The binder covered a largely helical, methionine-rich surface on a putative sterol carrier protein from Cytophagales. All structures and binding outcomes described here were computed rather than measured.

Target sequence: MSLSTLTERMQTLVGDNSSLGATIKFVTDAGVVYVDATTTPPQVHNEDKEAECVVELSAEDAQKLLDGDLNPMSAFMMGKLKVKGNMGVAMKFMQIVS

Starting binder, a 90-residue minibinder: SEEEVEGIRDLLEFFRRLLDYLQEKFEGRDYEVEEMLELISNLRHMVEELVEIARRERRVDPAIDELYREAEELKREIEELKRKVEERRS

Modelled complex:
Amino acid sequence: MSLSTLTERMQTLVGDNSSLGATIKFVTDAGVVYVDATTTPPQVHNEDKEAECVVELSAEDAQKLLDGDLNPMSAFMMGKLKVKGNMGVAMKFMQIVS
Amino acid sequence: SEEEVEGIRDLLEFFRRLLDYLQEKFEGRDYEVEEMLELISNLRHMVEELVEIARRERRVDPAIDELYREAEELKREIEELKRKVEERRS
Repeated sequence: MSLSTLTERMQTLVGDNSSLGATIKFVTDAGVVYVDATTTPPQVHNEDKEAECVVELSAEDAQKLLDGDLNPMSAFMMGKLKVKGNMGVAMKFMQIVS
Repeated sequence: SEEEVEGIRDLLEFFRRLLDYLQEKFEGRDYEVEEMLELISNLRHMVEELVEIARRERRVDPAIDELYREAEELKREIEELKRKVEERRS
């Protein structure tokens, strides 16, 4: 999946919802999708900046998560996601995706 | 330290949420047996690592004692779910 497609899907998912109140980035083999939900509205971009929570996964798995074809909790337990940093942020975001 | 306590608490809460998810799938019969057992096994391994970390840290920080007990309880709940899935399988 292309980075631009993932970014557009993430922007749609997040919309105007800043309830996460944190920064989270998704590091994929297609590139980085960075979500800054500390601003209103949230900003989604592709710069590889520091984030409070880092989620590592393949671009294919990222697409499946955004499509609703893969549950994020199952993905984590299967080792398809690796979470670094603030686990609370990851947990909160997983609720938004599911 | 306070940072270590918060780190252990965050992981415990995260793993608790994962177990709740598996229990909901079990009760709703919304799972493939082999996949469910694999997920349970992976969660058990992650929680066992957390138990060991908490066990070591409670020796030097009694504030972690409650978290250690909660981690042990979570481990037991995972084993119970595993037993229920295996029993239903047979």

One target helix presented M73, S74, F76, M77 and M78, with N71 just before it, and another presented M87, M91, M94 and Q95. The binder met them with its first two helices. Below, residues numbered above 70 belong to the target, and all others to the binder. Each candidate was made from the best design so far, called the working design, and compared with it.

## Candidate 1

F15Y+R17L was predicted to bind far better than the starting binder. On helix 1, R17 had lain against target M91 and Q95 and hydrogen-bonded to Q95, whereas L17 nestled against M73 and M91. F15 had grazed F76, and Y15 made no stable contact. A hydrophobic side chain between two methionines plausibly outweighed the lost hydrogen bond, though neither edit was tested alone. Both were carried forward.

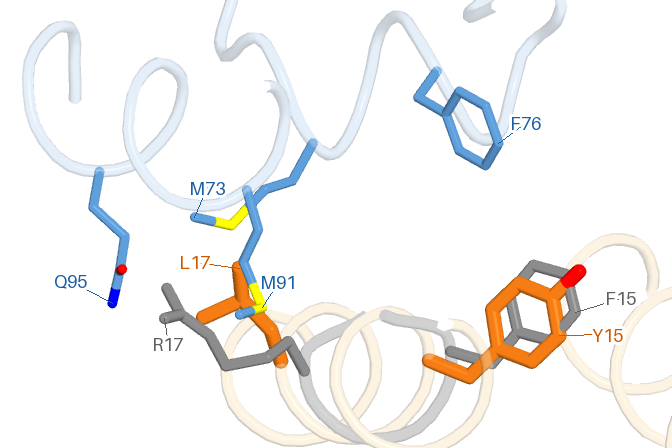
R17L and F15Y near target M73, F76, M91 and Q95, with old side chains gray, new ones orange and target residues blue. In every panel, a dashed line is a polar contact in that particular model; the discussion ignores those that don't recur across predictions.

## Candidate 2

When the binder took on E13D+L18M+Y21D+M46F, its predicted engagement was impaired. D13 and M18 kept their predecessors' partners. D21 hydrogen-bonded to target N71 but lost the tyrosine's contacts with S74 and M77, and F46 met F76 without reaching M77. Thinner coverage of M77 may explain the decline. The edits were dropped.

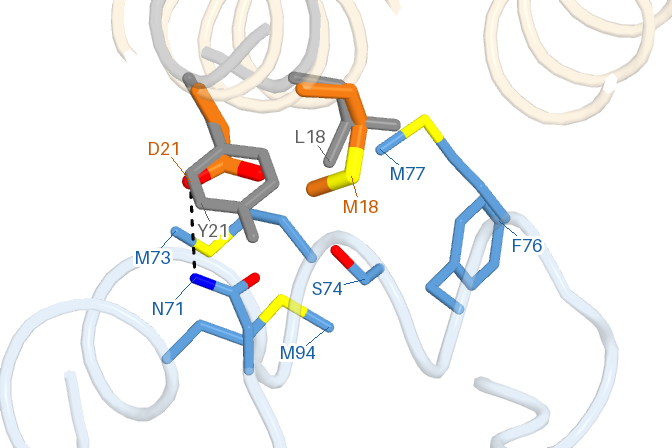
L18M and Y21D near target N71, M73, S74, F76 and M77.

## Candidate 3

Once L22F+N42Y was introduced, the binder was expected to be far weaker, and no reliable complex emerged. L22 had rested on target M77, while N42 on helix 2 had hydrogen-bonded to that residue's backbone. Two aromatic rings may have crowded this spot. Neither was kept.

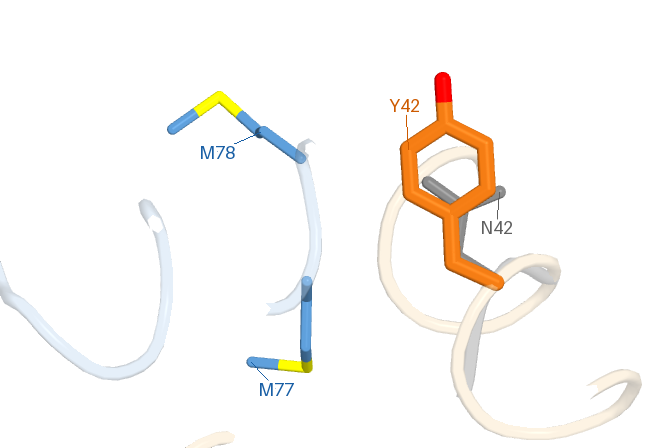
N42Y, laid onto the earlier design's pose, near target M77 and M78.

## Candidate 4

Y21W roughly matched the working design in predicted binding. Tryptophan covered the same target residues, N71, M73, S74 and M77, without tyrosine's hydrogen bond to S74. Its broader ring may have compensated, or the bond may have mattered little. Y21 stayed.

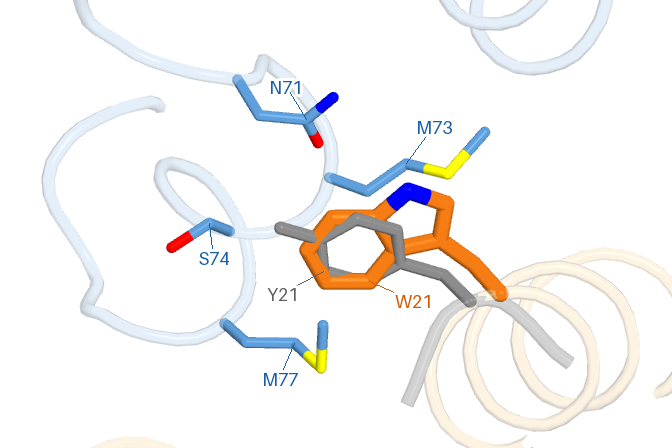
Y21W against target N71, M73, S74 and M77.

## Candidate 5

As for L39M, the binder ended up with better predicted binding. On helix 2, L39 had touched only target M77, but the longer, more flexible methionine also reached S74 and M78. This wider packing probably accounted for the gain, and M39 joined the working design.

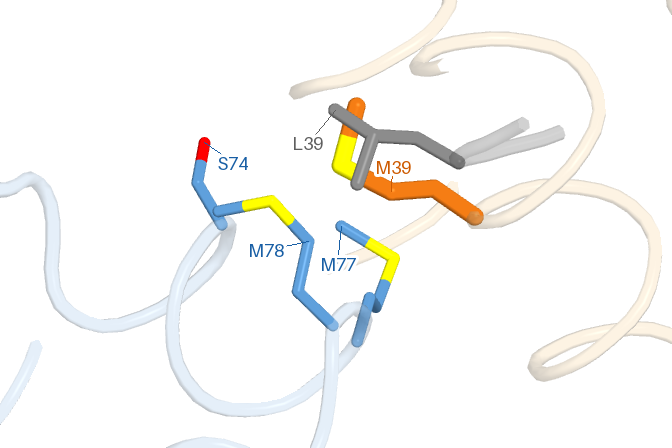
L39M against target S74, M77 and M78.

## Candidate 6

The M46H variant was predicted to be on par with the working design. Methionine and histidine both leaned on target F76, suggesting that this helix 2 position tolerated a more polar ring. The working design was unchanged.

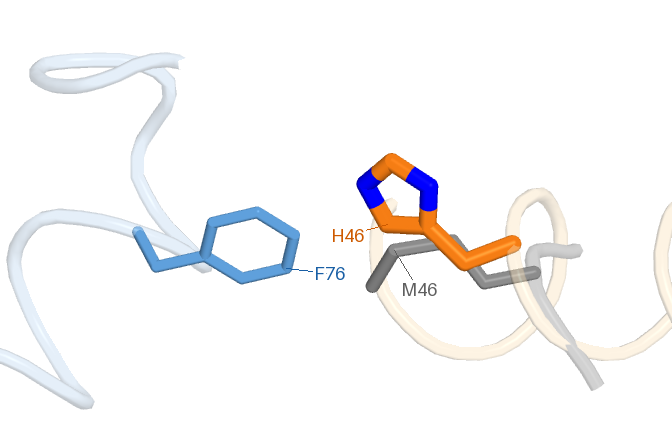
M46H beside target F76.

## Candidate 7

D10L+E13Q+L18W+L43I was computed to bind far worse and gave no trustworthy pose. D10 had lacked a stable contact, E13 had touched target M91, and L43 had touched M77. L18 had sat among M73, F76 and M77, where tryptophan might have been too bulky, although any of the edits could have contributed. All were discarded.

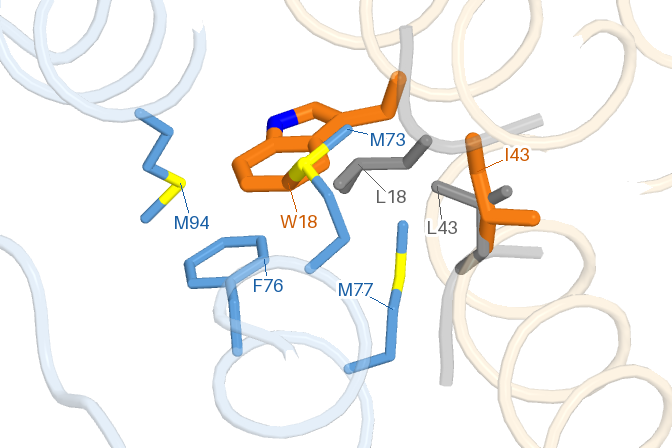
L18W and L43I near target M73, F76, M77 and M94.

## Candidate 8

With E2P+L17M, the binder's predicted engagement was enhanced. Position 2 stayed clear of the target before and after. M17 kept the leucine's partners, by then M73, M91 and Q95, and added M94. An unbranched side chain reaching further among the methionines was the likelier cause, though the proline's effect was not separated. Both edits were adopted.

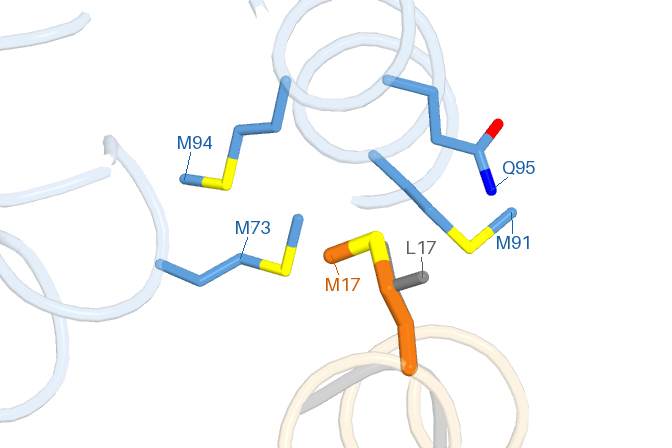
L17M among target M73, M91, M94 and Q95.

## Candidate 9

Once L18N was introduced, the binder became weaker in the prediction. Asparagine still touched target M73, F76 and M77, while binder Y15 gained F76 and M17 lost Q95. An amide gives up favorable contact with water on burial, and these nonpolar neighbors probably offered little in return. L18 was retained.

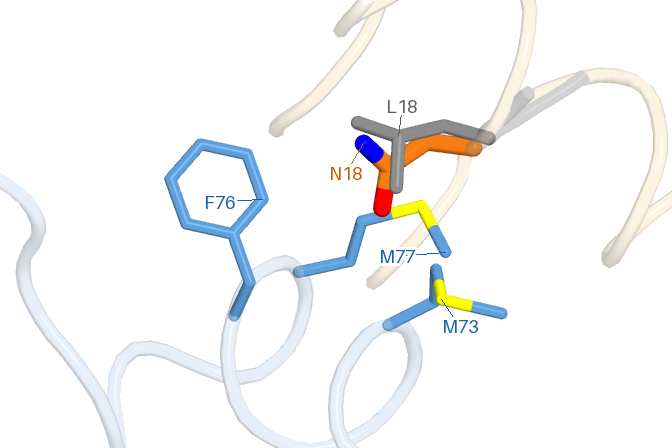
L18N against target M73, F76 and M77.

## Candidate 10

L11F+F14Y+M17R+N42D fell far below the working design in predicted binding, with no dependable placement on the target. L11 had touched target M87, and F14 had packed among F76, M87, M91 and M94. The edits added bulk or polarity there, returned a charge to position 17, and altered the group bonded to the M77 backbone. Their effects could not be separated, and none was kept.

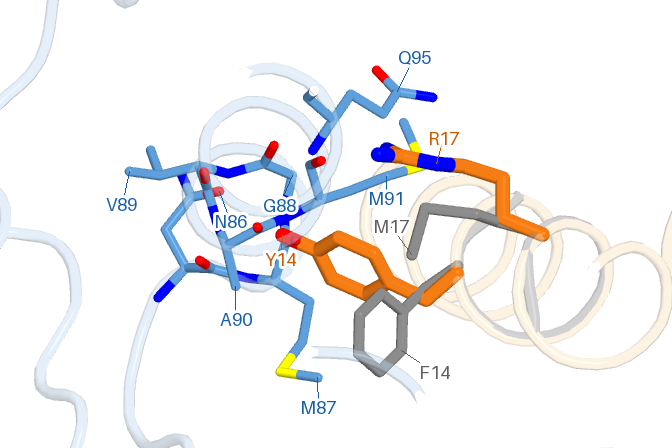
F14Y and M17R, laid onto the earlier design's pose, near target M87, A90, M91 and Q95.

## Candidate 11

As for L11A+K25Q+Y31I+M46H, the binder came out with better predicted binding. A11 only brushed target M87, where leucine had packed, while binder D10 and Y15 gained contact with it. H46 stayed on F76, positions 25 and 31 remained off the interface, and E35 lost its packing on M78. The smaller alanine may have let helix 1 settle differently around M87, but the contacts gave no firm explanation. All four edits were carried forward.

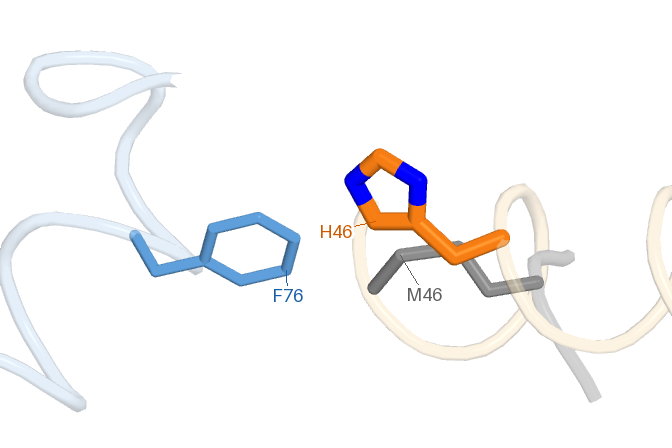
M46H next to target F76.

## Candidate 12

The L18A+Y21F variant was predicted to be far looser than the working design. A18 no longer reached target F76, and F21 kept its packing but could not hydrogen-bond to S74. Binder M17 also lost M94 and Q95, and L43 lost M77. Since tryptophan at 21 had managed without that hydrogen bond, the space left by alanine was the stronger suspect. Both edits were dropped.

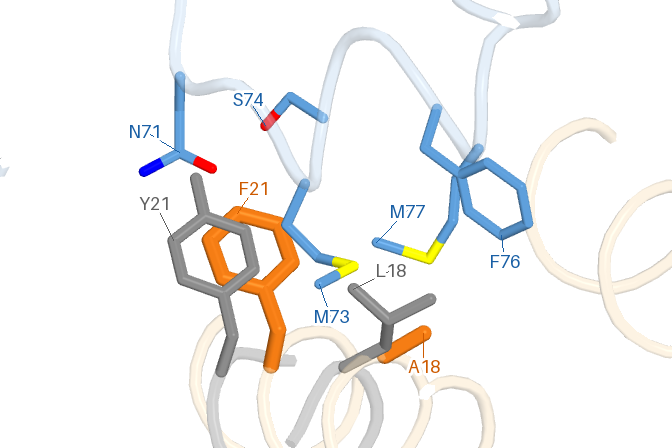
Y21F and L18A near target N71, M73, S74, F76 and M77.

## Candidate 13

A11Q+L18I was computed to bind far worse. Q11 skimmed target M87 as alanine had, and I18 retained M73, F76 and M77, so the contacts did not explain the loss. Isoleucine branches next to the backbone and may have fitted less comfortably than leucine. The pair was set aside.

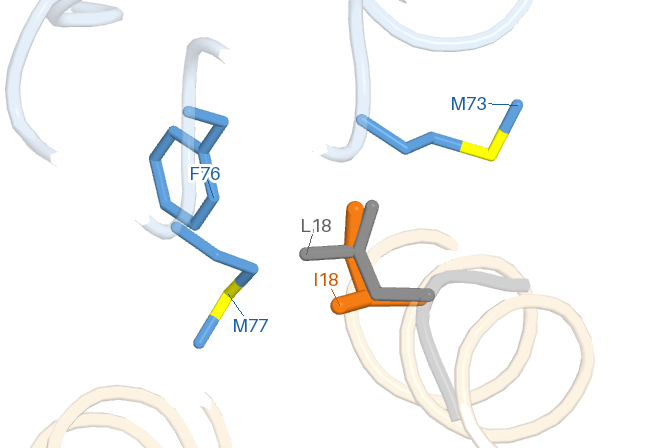
L18I against target M73, F76 and M77.

## Candidate 14

When the binder took on M17I+L18F, its predicted engagement was severely impaired, and no credible pose remained. The original neighbors had both met target M73, with M17 extending to M94 and L18 to F76 and M77. A shorter, branched side chain beside a rigid ring may have spoiled that fit. Neither edit was kept.

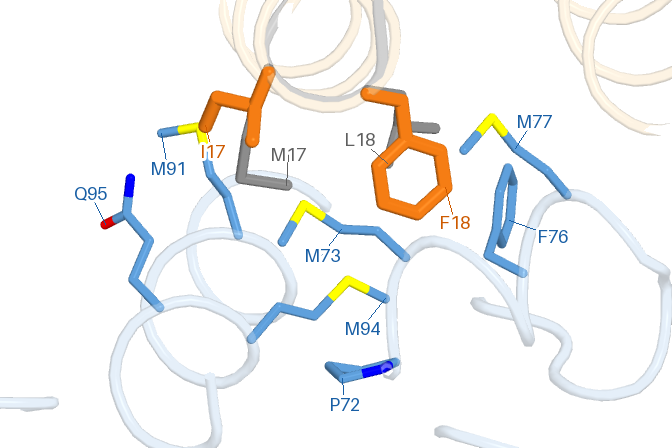
L18F and M17I, laid onto the earlier design's pose, near target M73, F76, M77 and M94.

## Candidate 15

Once N42K was introduced, the binder was expected to be far weaker. Lysine lay against target M77 but lost asparagine's hydrogen bond to its backbone. Binder D10 also lost M87, and L43 lost M77. This single edit suggested that a short, neutral amide helped anchor helix 2. N42 stayed.

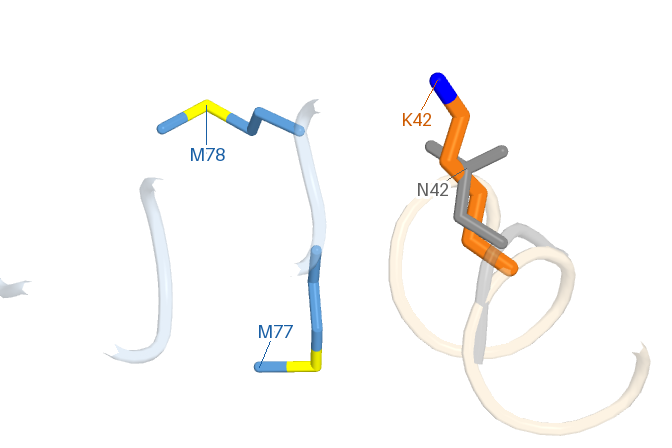
N42K beside target M77 and M78.

## Candidate 16

M17I+M39T greatly underperformed the working design in the prediction and could not be placed reliably. M17 had reached target M94, and M39 had spanned S74, M77 and M78. Both replacements were shorter and branched near the backbone, so lost reach was a plausible cause. Both methionines were retained.

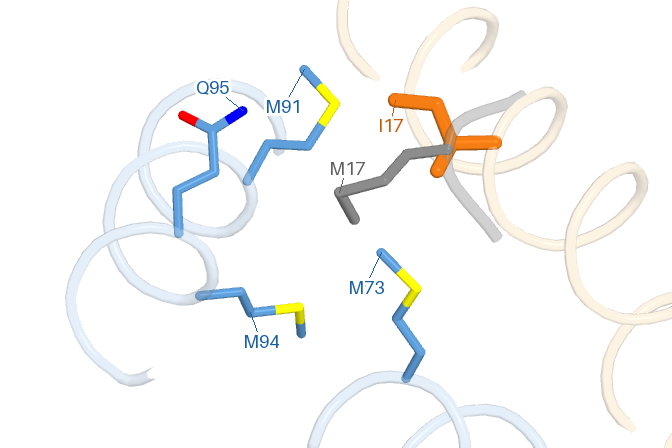
M17I near target M73, M91, M94 and Q95.

## Candidate 17

As for E13G+F14N+Y21W+E35Y, the binder ended up with far worse predicted binding, in a different pose. G13 lost target M91. N14 hydrogen-bonded to the backbones of F76 and L81 but gave up the phenylalanine's packing on M87, A90, M91 and M94. W21 moved to M87, G88 and M91, and position 35 went from grazing M78 to grazing M91 and Q95. Removing the ring at 14 may have unseated helix 1. The edits were discarded.

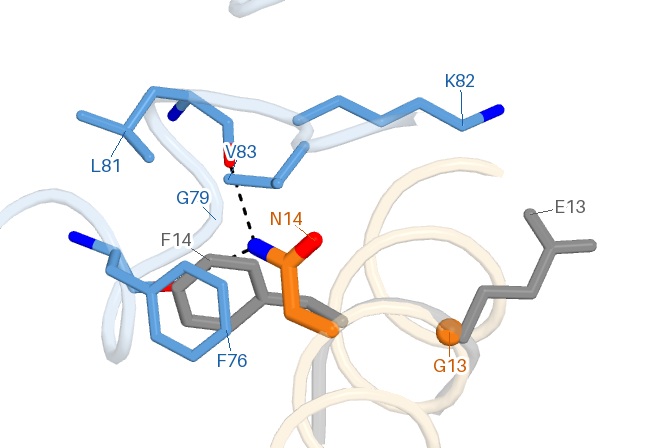
F14N and E13G, with the old binder laid onto the new pose, near target F76, G79, L81, K82 and V83.

## Candidate 18

The F14K+L18A+L22V+E35D variant was predicted to be far looser, with no convincing complex. F14 and L18 had flanked target F76, L22 had rested on M77, and E35 had been marginal. Placing a charge among nonpolar residues while shrinking both leucines probably dismantled the hydrophobic core of the interface. Nothing was carried forward.

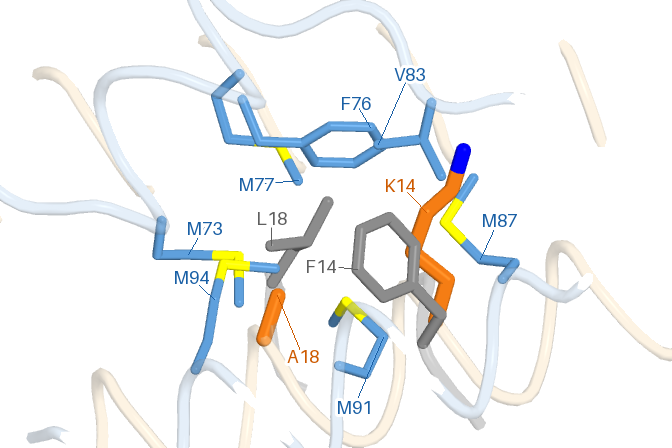
F14K and L18A near target M73, F76, M77, M87, M91 and M94.

## Candidate 19

Y15L+N42D was computed to bind far worse, and its pose was unresolved. Y15 had by then packed on target F76 and M87, and N42 had bonded to the M77 backbone. Aspartate lacks asparagine's side-chain hydrogen-bond donor, which could have mattered, as could the missing ring. Both edits were rejected.

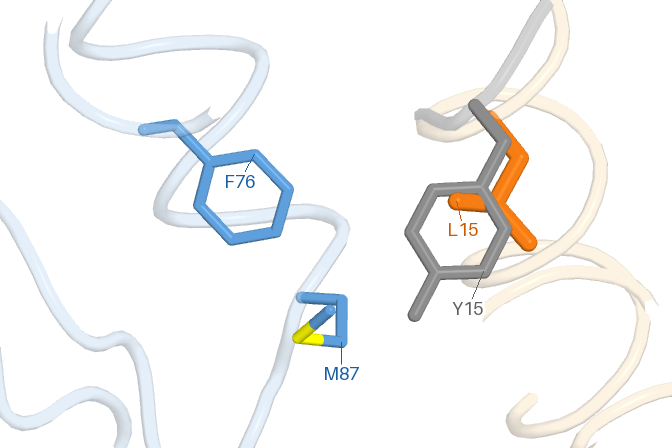
Y15L near target F76 and M87.

## The final design

Candidate 11 was the best overall, with a confidently modelled interface and far better predicted binding than the start. It carried E2P+L11A+F15Y+R17M+K25Q+Y31I+L39M+M46H.

Final sequence: SPEEVEGIRDALEFYRMLLDYLQEQFEGRDIEVEEMLEMISNLRHHVEELVEIARRERRVDPAIDELYREAEELKREIEELKRKVEERRS

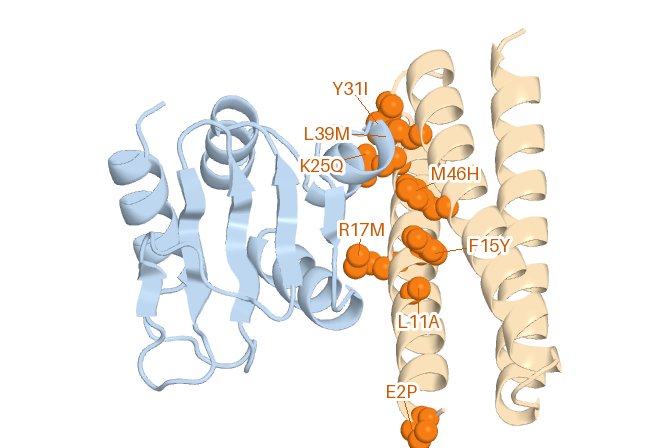
The whole final complex, with the target pale blue, the binder pale orange and side chains that differ from the start as orange spheres.

The predictions favored a mostly hydrophobic binder face fitted around target F76 and the surrounding methionines. On helix 1, that meant phenylalanine at 14, flexible methionine at 17 and leucine at 18, with tyrosine or tryptophan at 21 and leucine at 22. On helix 2, they favored methionine at 39 to span target S74, M77 and M78, and asparagine at 42 to hydrogen-bond to the M77 backbone. Position 46 accepted methionine or histidine.

The predictions most clearly disfavored polar asparagine at 18 and lysine at 42, each tested alone. Every other replacement at 14, 18 or 42, and isoleucine at 17, also appeared only in candidates with weaker predicted binding, although accompanying edits leave those warnings less certain.